A tyrosine on one helix of the target, an Hpt domain-containing protein from Alphaproteobacteria, is the most distinctive residue of this binding site: all three binding loops (CDRs) of the starting nanobody meet on it. Every structure and every effect on binding described here comes from computed models of the complex, with nothing measured.

Target sequence: MVAEFSNPHIPTGDAPLFDLNHLQRYTGEDADLQKELLSLMIEQAERCLGLMMIAQERSDWRTAVHTLKGAARGVGAFALGDLCDQAEELPDIAWPGARVKIKYGIAATREAFGDLAG

Starting nanobody: QVQLQESGGGLVQAGGSLRLSCAVSGSIIRILLMGWYRQAPGKQREFVASIAMGGKTNYRDSVKGRFTISRDNAKNTVYLQMNSLKPEDTAVYYCNAEVIRLTELYEFGQYWGQGTQVTVSS

Folding the sequences together gives this model.
């Protein structure tokens, strides 16, 4: 099984999985503040994914995906943000695939931020 | 909702001082960055000073040494102490905050105050 990185639309050179410089704009080198903001983003991403799992109306899907996009970009998780941007206006037939891509994008982001915390 | 309320503007003679305040209210989880911008008539809004949640400050070169930004985290308030004021400092000063706000879902947002007039007479 290939994760979110098998998608040919995943940025190949422009959107990093995680941009530490963006996060440092708020936290500087303070690792505890960095962990706090990243934990808030991951917590929000899991909530949005849950809403995507139960979405029936296009407006519910769009709201959950848009909110996740904003949270990801807010902390510098631009690859996840781009996955959300690609998913935001998808028709419901494409939602199962998009959920899988975003789930793996969240996991990849969590792993990358774990390296920062470690 | 998130609201920013500026105060402390007014009319002052060149060489004088003013202290601006900006209080943030509403359902917020974290204030990531607060700052001051200014706009004189017919000019573009320009950055003045900022203070990040980690404490790091930044200043526009033309105000460095004259203006000091500080904050009181307990009150969610940022201050701009403006000393040695010059007529070219005359502008509407706007507070800006980048925050994580509490809704059903957390949201990153950027908010502006209504502005406070600073007029420096020669």
């Amino acid at each position: 099984m290939v994760a979110e990185f098998s998608n040919p639309h995943i940025p190949t050179g422009d959107a990093p999985l995680f941009d530490l410089n963006h996060l440092q704009r708020y936290t500087g080198e303070d690792a505890d503040l960095q962990k706090e903001l990243l934990s808030l983003m991951i917590e929000q991403a899991e909530r949005c994914l849950g809403l995507m799992m139960i979405a029936q109306e296009r407006s519910d899907w769009r709201t959950a995906v848009h909110t996740l996009k904003g949270a990801a970009r807010g902390v510098g998780a631009f690859a996840l943000g781009d996955l959300c941007d690609q998913a935001e206006e998808l028709p419901d037939i494409a939602w199962p695939g998009a959920r899988v891509k975003i789930k793996y994008g969240i996991a990849a982001t969590r792993e990358a931020f774990g390296d920062l915390a470690g | 909702q998130v609201q920013l309320q500026e105060s402390g503007g007014g009319l002052v003679q060149a060489g004088g001082s003013l202290r601006l305040s900006c209080a943030v209210s509403g359902s917020i989880i974290r204030i990531l960055l607060m700052g001051w911008y200014r706009q004189a008539p017919g000019k573009q809004r320009e950055f003045v000073a900022s203070i990040a949640m980690g404490g790091k400050t930044n200043y526009r070169d033309s105000v460095k040494g004259r203006f000091t930004i500080s904050r009181d985290n307990a009150k969610n308030t940022v201050y701009l102490q403006m000393n040695s004021l010059k007529p070219e400092d005359t502008a509407v000063y706007y507070c800006n905050a980048e925050v994580i706000r509490l809704t059903e879902l957390y949201e990153f947002g950027q908010y502006w105050g209504q502005g406070t007039q600073v007029t420096v007479s020669s």

Residues are numbered sequentially along each chain, without an antibody scheme, making the target's tyrosine Y26. The binder surrounds it with L32 and L33 from CDR1, A52, M53 and G54 from CDR2, and E98 from CDR3. Further along, CDR3 lies across a helical surface that includes target L40, Q44, T67 and G74.

## Variant 1: Y106F

Binder Y106 rests against target L40 and Q44, and its backbone hydrogen-bonds to Q44. Y106F removes its hydroxyl, and predicted binding is about the same. Phenylalanine keeps the L40 contact and the backbone bond, suggesting that the hydroxyl adds little. The starting design is retained.

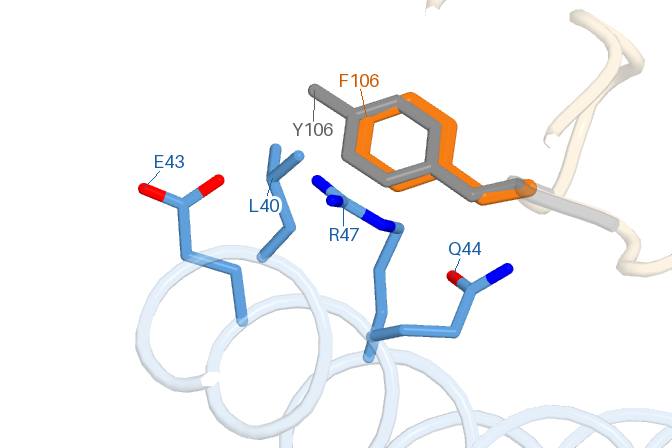
Y106F near target L40, E43, Q44 and R47, with the old side chain gray, the new one orange and target residues blue. Dashes in these pictures mark polar contacts in a single prediction; some don't hold up in repeat predictions, and the text doesn't count them.

## Variant 2: L32I and L105H

L32I reshapes a leucine touching target Y26 and L37, while L105H puts a polar ring where CDR3 meets target Q44, R47, L51 and T67. The variant underperforms badly in silico and is dropped. No reliable binding pose emerges, so the damage cannot be traced to either mutation.

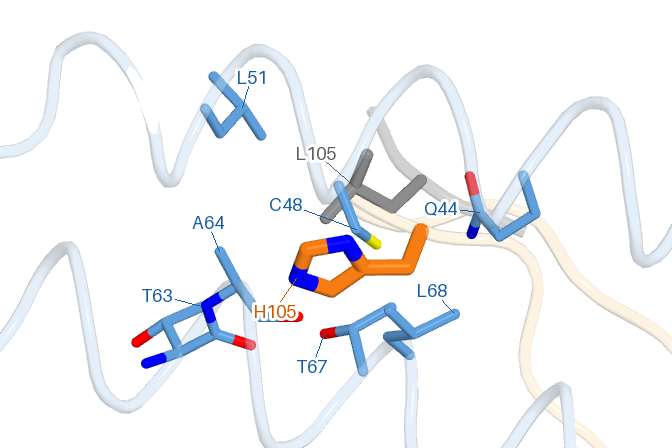
L105H laid onto the earlier design's pose, near target Q44, L51 and T67.

## Variant 3: G54S and Y106A

G54S adds a side chain to a glycine that bonds backbone to backbone with target Y26, and Y106A removes the ring lying against target L40 and Q44. The modelled interface holds roughly level, and neither mutation is kept. Serine preserves the bond and reaches target T27, whereas alanine only grazes Q44. A gain may offset a loss, or both may matter little.

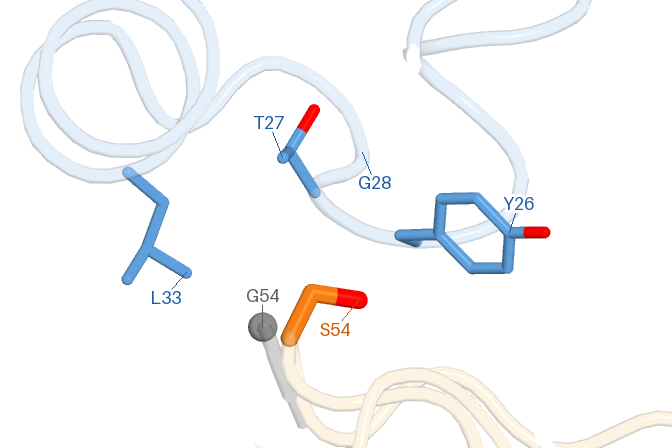
G54S beside target Y26, T27, G28 and L33.

## Variant 4: G54A

G54A alone adds a methyl group to the glycine bonded to target Y26. Predicted binding is essentially unchanged, so the starting design stays. Alanine maintains the backbone bond and touches target T27. There appears to be room for a small side chain, with no clear reward in this setting.

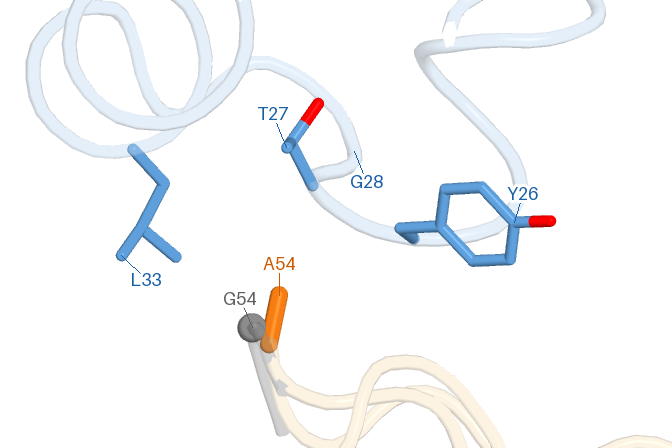
G54A beside target Y26, T27, G28 and L33.

## Variant 5: F108W

In CDR3, F108 lies on target A71, G74 and V75, and F108W enlarges its ring. Predicted binding is stronger, making this the best design so far. Tryptophan keeps those contacts and extends to target L40 and M41. Alanine and glycine leave a shallow stretch on a helix that suits a flat ring, and the broader indole probably helps by bridging from there to the neighbouring hydrophobic side chains.

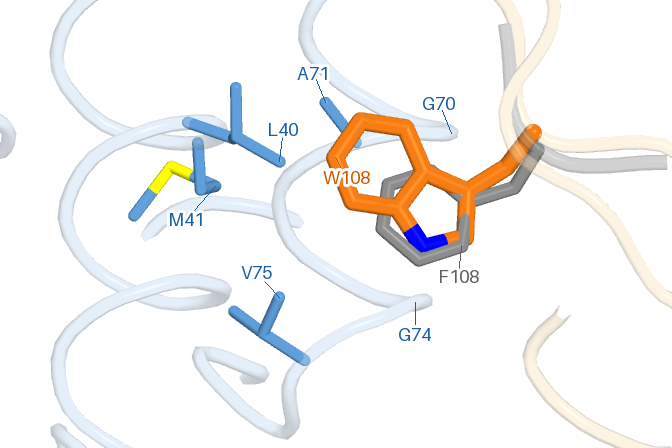
F108W among target L40, M41, G70, A71, G74 and V75.

## Variant 6: A52L

A52L replaces the CDR2 methyl group that sits against target Y26 with a longer, branched side chain. The modelled interface deteriorates sharply relative to the W108 design, and alanine stays. The nanobody can no longer be placed with confidence, plausibly because leucine takes up space the tyrosine needs.

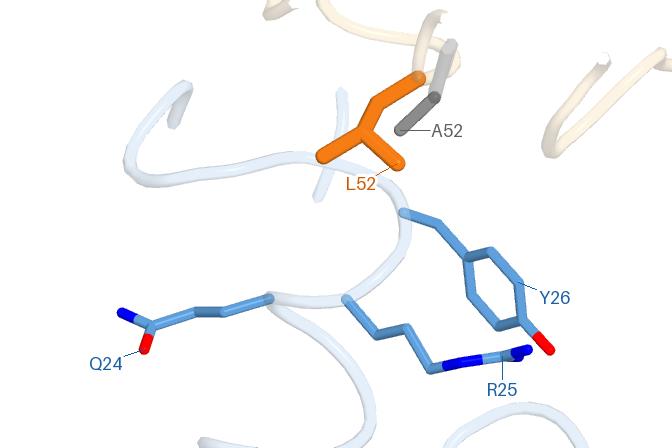
A52L next to target Q24, R25 and Y26.

## Variant 7: L32E and G54Y

L32E puts a charge where the binder touches target Y26 and L37, and G54Y adds a large ring at the backbone link to Y26. Predicted binding is far weaker, and both are discarded. The model gives no dependable pose. Burying a carboxylate and crowding CDR2 are both possible causes.

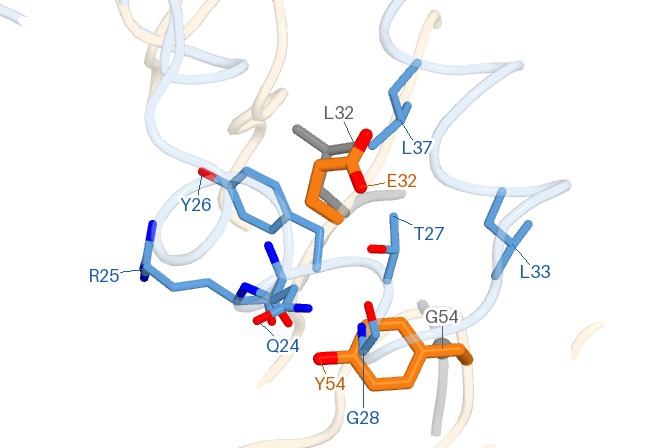
G54Y and L32E laid onto the earlier design's pose, around target Y26, T27, L33 and L37.

## Variant 8: L32V and Y106F

L32V shortens the leucine on target Y26 and L37. Y106F trims a tyrosine that now contacts target L40, E43 and R47 while its backbone bonds to Q44. The pair greatly underperforms the best design so far in silico, yields no trustworthy pose and is set aside. Since Y106F is tolerated in the starting design, lost reach at binder position 32 is the likelier cause.

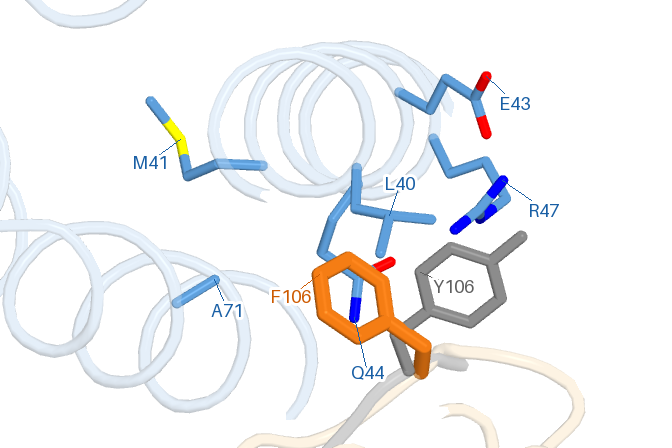
Y106F near target L40, E43, Q44 and R47.

## Variant 9: G54A and Y106F

This variant combines G54A, at the backbone link to target Y26, with Y106F, at the ring touching target L40, E43 and R47. The modelled interface improves, and both mutations join W108 in the best design so far. A54 adds contact with target T27, F106 rests on target L40, and both backbone bonds survive. Each mutation alone is neutral in the starting design, so small effects may add up or depend on W108; the contacts do not settle which.

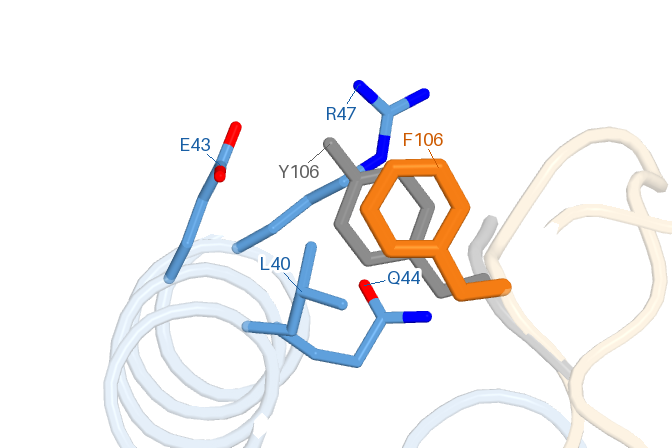
Y106F with target L40, E43, Q44 and R47.

## Variant 10: E98W and E104Q

Binder E98 forms a salt bridge with target R25 and a hydrogen bond to Y26, while binder E104 has no consistent partner on the target. With E98W and E104Q, predicted binding is much weaker, and both glutamates are retained. No convincing pose remains. Exchanging the polar contacts of E98 for a bulky ring is the more plausible cause, although the mutations are not separated.

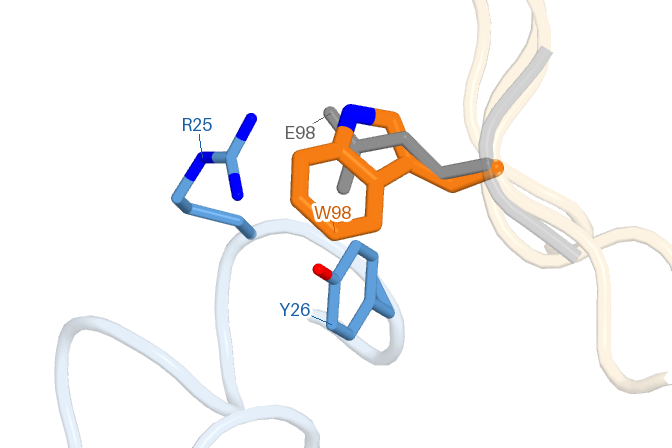
E98W laid onto the earlier design's pose, beside target R25 and Y26.

## Variant 11: L32F and L33I

L32F and L33I alter adjacent CDR1 leucines that both touch target Y26, the first also reaching target L37. The modelled interface deteriorates severely, leaving the pose uncertain, and neither is adopted. A larger ring or a shifted branch could each spoil the fit around the tyrosine.

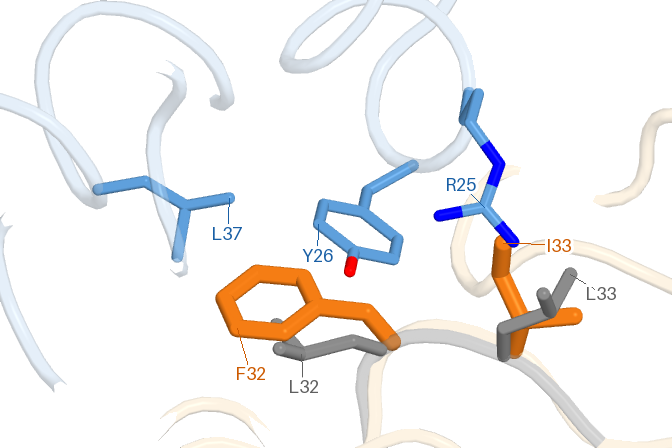
Binder mutations L32F and L33I laid onto the earlier design's pose, near target R25, Y26 and L37.

## Variant 12: A52V

A52V adds two methyl groups to the alanine facing target Y26. The variant underperforms by a wide margin in silico and is rejected. Valine touches target R25 as well as Y26, but extra contact need not mean better fit. Together with A52L, this suggests a space too tight for much more than alanine.

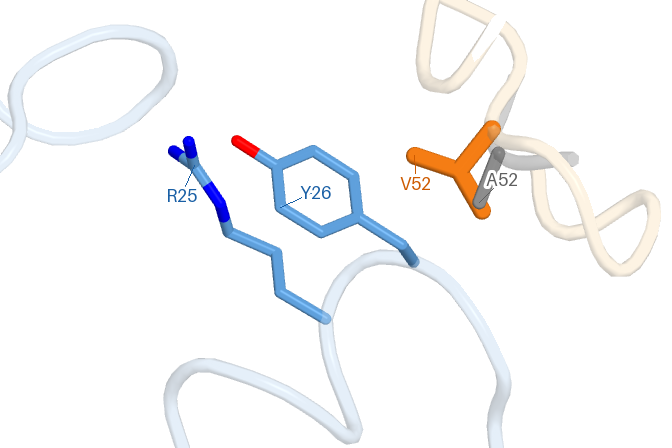
A52V against target R25 and Y26.

## Variant 13: W108Y

In the best design so far, W108 covers target L40, G70, A71, G74 and V75. W108Y substitutes a smaller, more polar ring, and predicted binding becomes far weaker. Tyrosine hydrogen-bonds to target Y26 but retains only G74 from the old patch. The new bond apparently cannot repay the lost nonpolar coverage, and tryptophan stays.

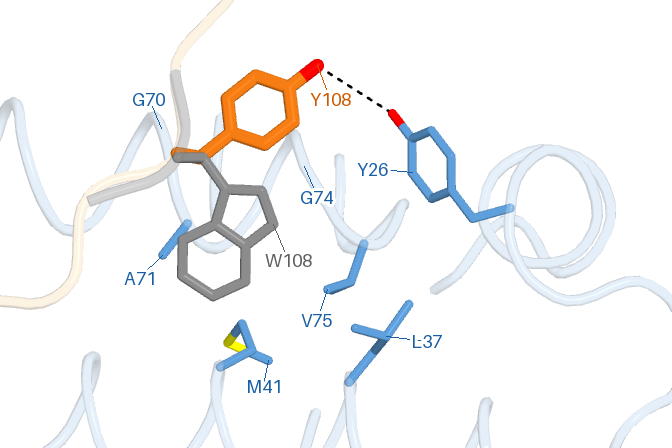
W108Y with target Y26, G70, A71, G74 and V75.

## Variant 14: L33F

Binder L33 leans on target Y26, and L33F makes it aromatic. The modelled interface deteriorates, so leucine is kept. Phenylalanine still meets Y26 and adds target R25, so the contacts offer no clear explanation. The rigid ring may simply fit less comfortably.

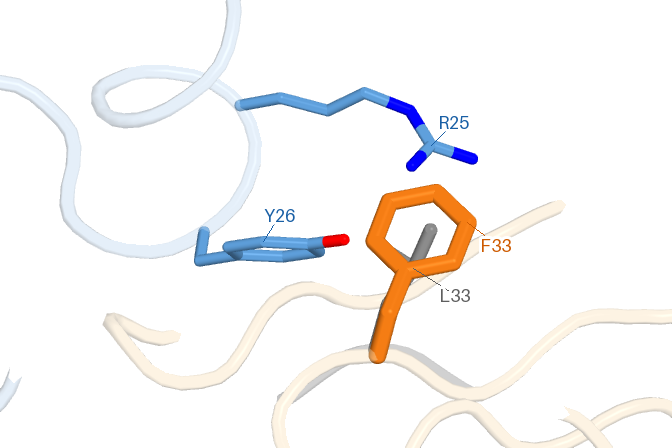
Binder mutation L33F beside target R25 and Y26.

## Variant 15: F106V

F106V swaps the ring resting on target L40 for a compact branched side chain, at the residue whose backbone bonds to target Q44. The variant outperforms the best design so far in silico and takes its place. Valine gives up L40, settles against Q44 and keeps the bond. A ring seems unnecessary here, and valine's restricted backbone may help hold the loop in position.

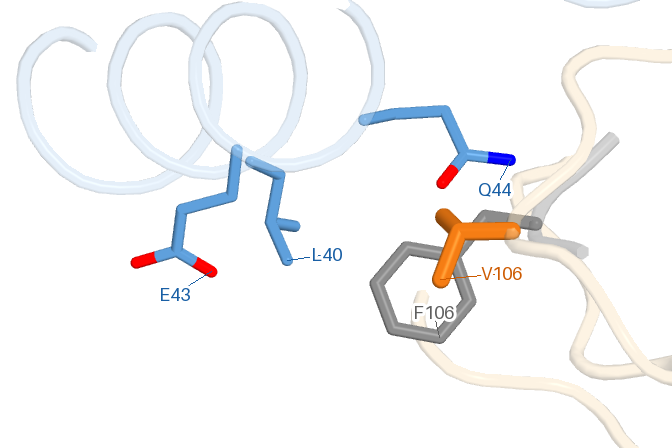
F106V near target L40, E43 and Q44.

## Variant 16: L105I

Binder L105 now reaches target R47, L51 and T67, and L105I moves its branch closer to the backbone. Predicted binding is weaker than for the V106 design, which stands. Isoleucine touches only T67. As the two side chains are isomers, shape probably matters more than hydrophobicity alone.

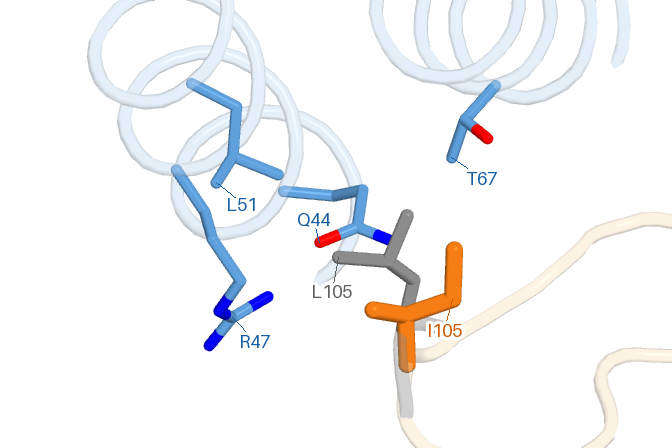
L105I among target Q44, R47, L51 and T67.

## Variant 17: R30I

In CDR1, R30 forms a salt bridge with target E36, and R30I makes it shorter and nonpolar. The modelled interface deteriorates greatly, and arginine remains. Isoleucine merely brushes target L40, and binder M53 loses its contact with target L37. The charge pair may therefore help seat the neighbouring loop as well.

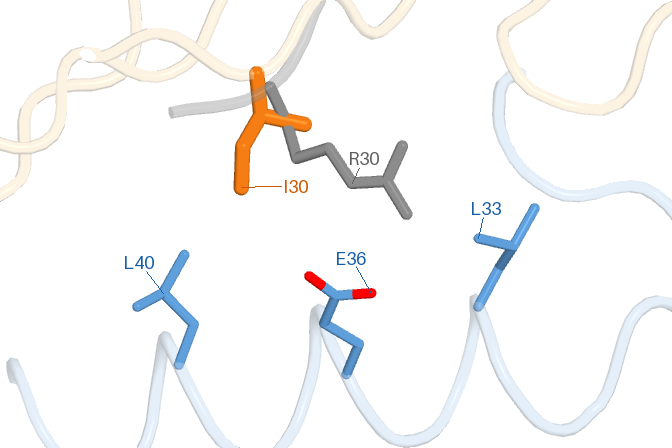
R30I near target L33, E36 and L40.

## Variant 18: R30K and L32N

R30K keeps a positive charge at the residue paired with target E36, while L32N puts an amide in place of the leucine on target Y26 and L37. The variant underperforms heavily in silico, has no well-defined pose and is not carried forward. A polar group in a hydrophobic contact is a likely liability, though lysine may also be a poor substitute for arginine.

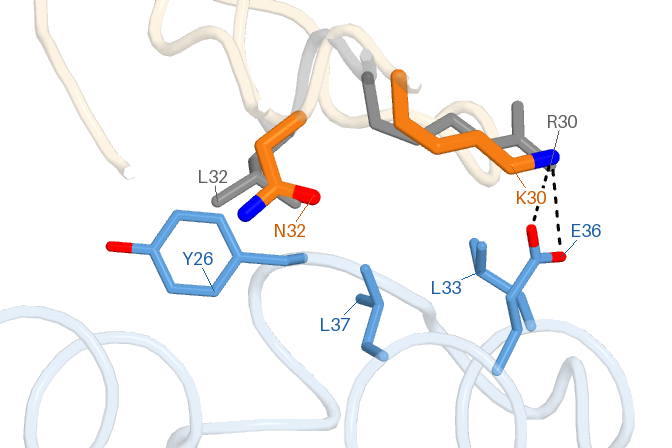
R30K and L32N laid onto the earlier design's pose, near target Y26, L33, E36 and L37.

## Variant 19: L105V

L105V shortens the leucine that contacts target R47, L51 and T67. Predicted binding is weaker, and leucine stays. Valine only skims target Q44, R47 and T67, and binder W108 loses touch with target G70. Like isoleucine, it seems unable to match leucine's reach toward L51.

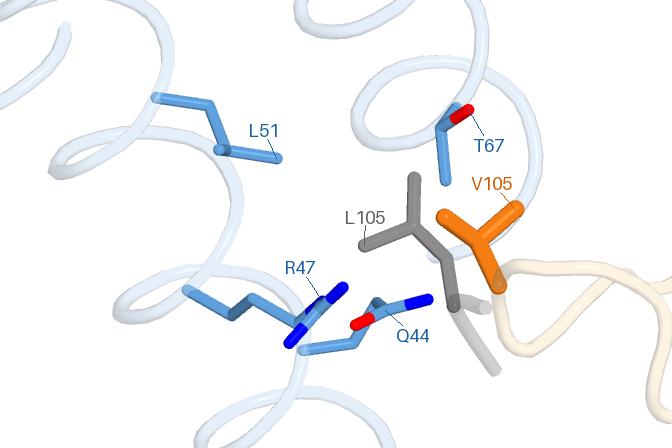
L105V among target Q44, R47, L51 and T67.

## The resulting design

The best design overall carries G54A, Y106V and F108W, and its predicted binding is far stronger than that of the starting nanobody. Its interface is modelled with confidence.

Final sequence: QVQLQESGGGLVQAGGSLRLSCAVSGSIIRILLMGWYRQAPGKQREFVASIAMAGKTNYRDSVKGRFTISRDNAKNTVYLQMNSLKPEDTAVYYCNAEVIRLTELVEWGQYWGQGTQVTVSS

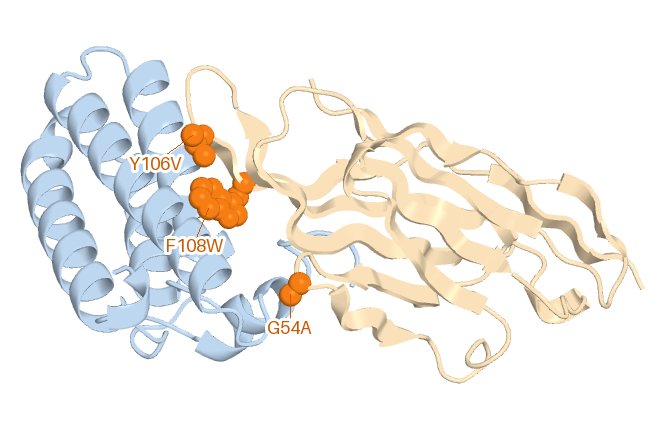
The final complex, with the target pale blue, the binder pale orange and the side chains changed by G54A, Y106V and F108W as orange spheres.

## What this target wants from a binder

The predictions favor a close fit around target Y26: leucines at binder positions 32 and 33, alanine at 52, a hydrogen bond from E98, and backbone bonds from M53 and a small residue at 54. Beside this, they favor arginine at binder position 30 to pair with target E36.

Along CDR3, the models prefer leucine at 105 to reach target L51, a compact valine at 106 with its backbone bonded to target Q44, and tryptophan at 108 to span from target L40 and M41 to the shallow surface around G74.

They disfavor added bulk at binder position 52, phenylalanine at 33, branching next to the backbone at 105, a smaller ring at 108 and loss of the charge at 30. Every variant that replaces binder L32 or E98 also has much weaker predicted binding, although each carries a second mutation, so the case for preserving those two is less direct.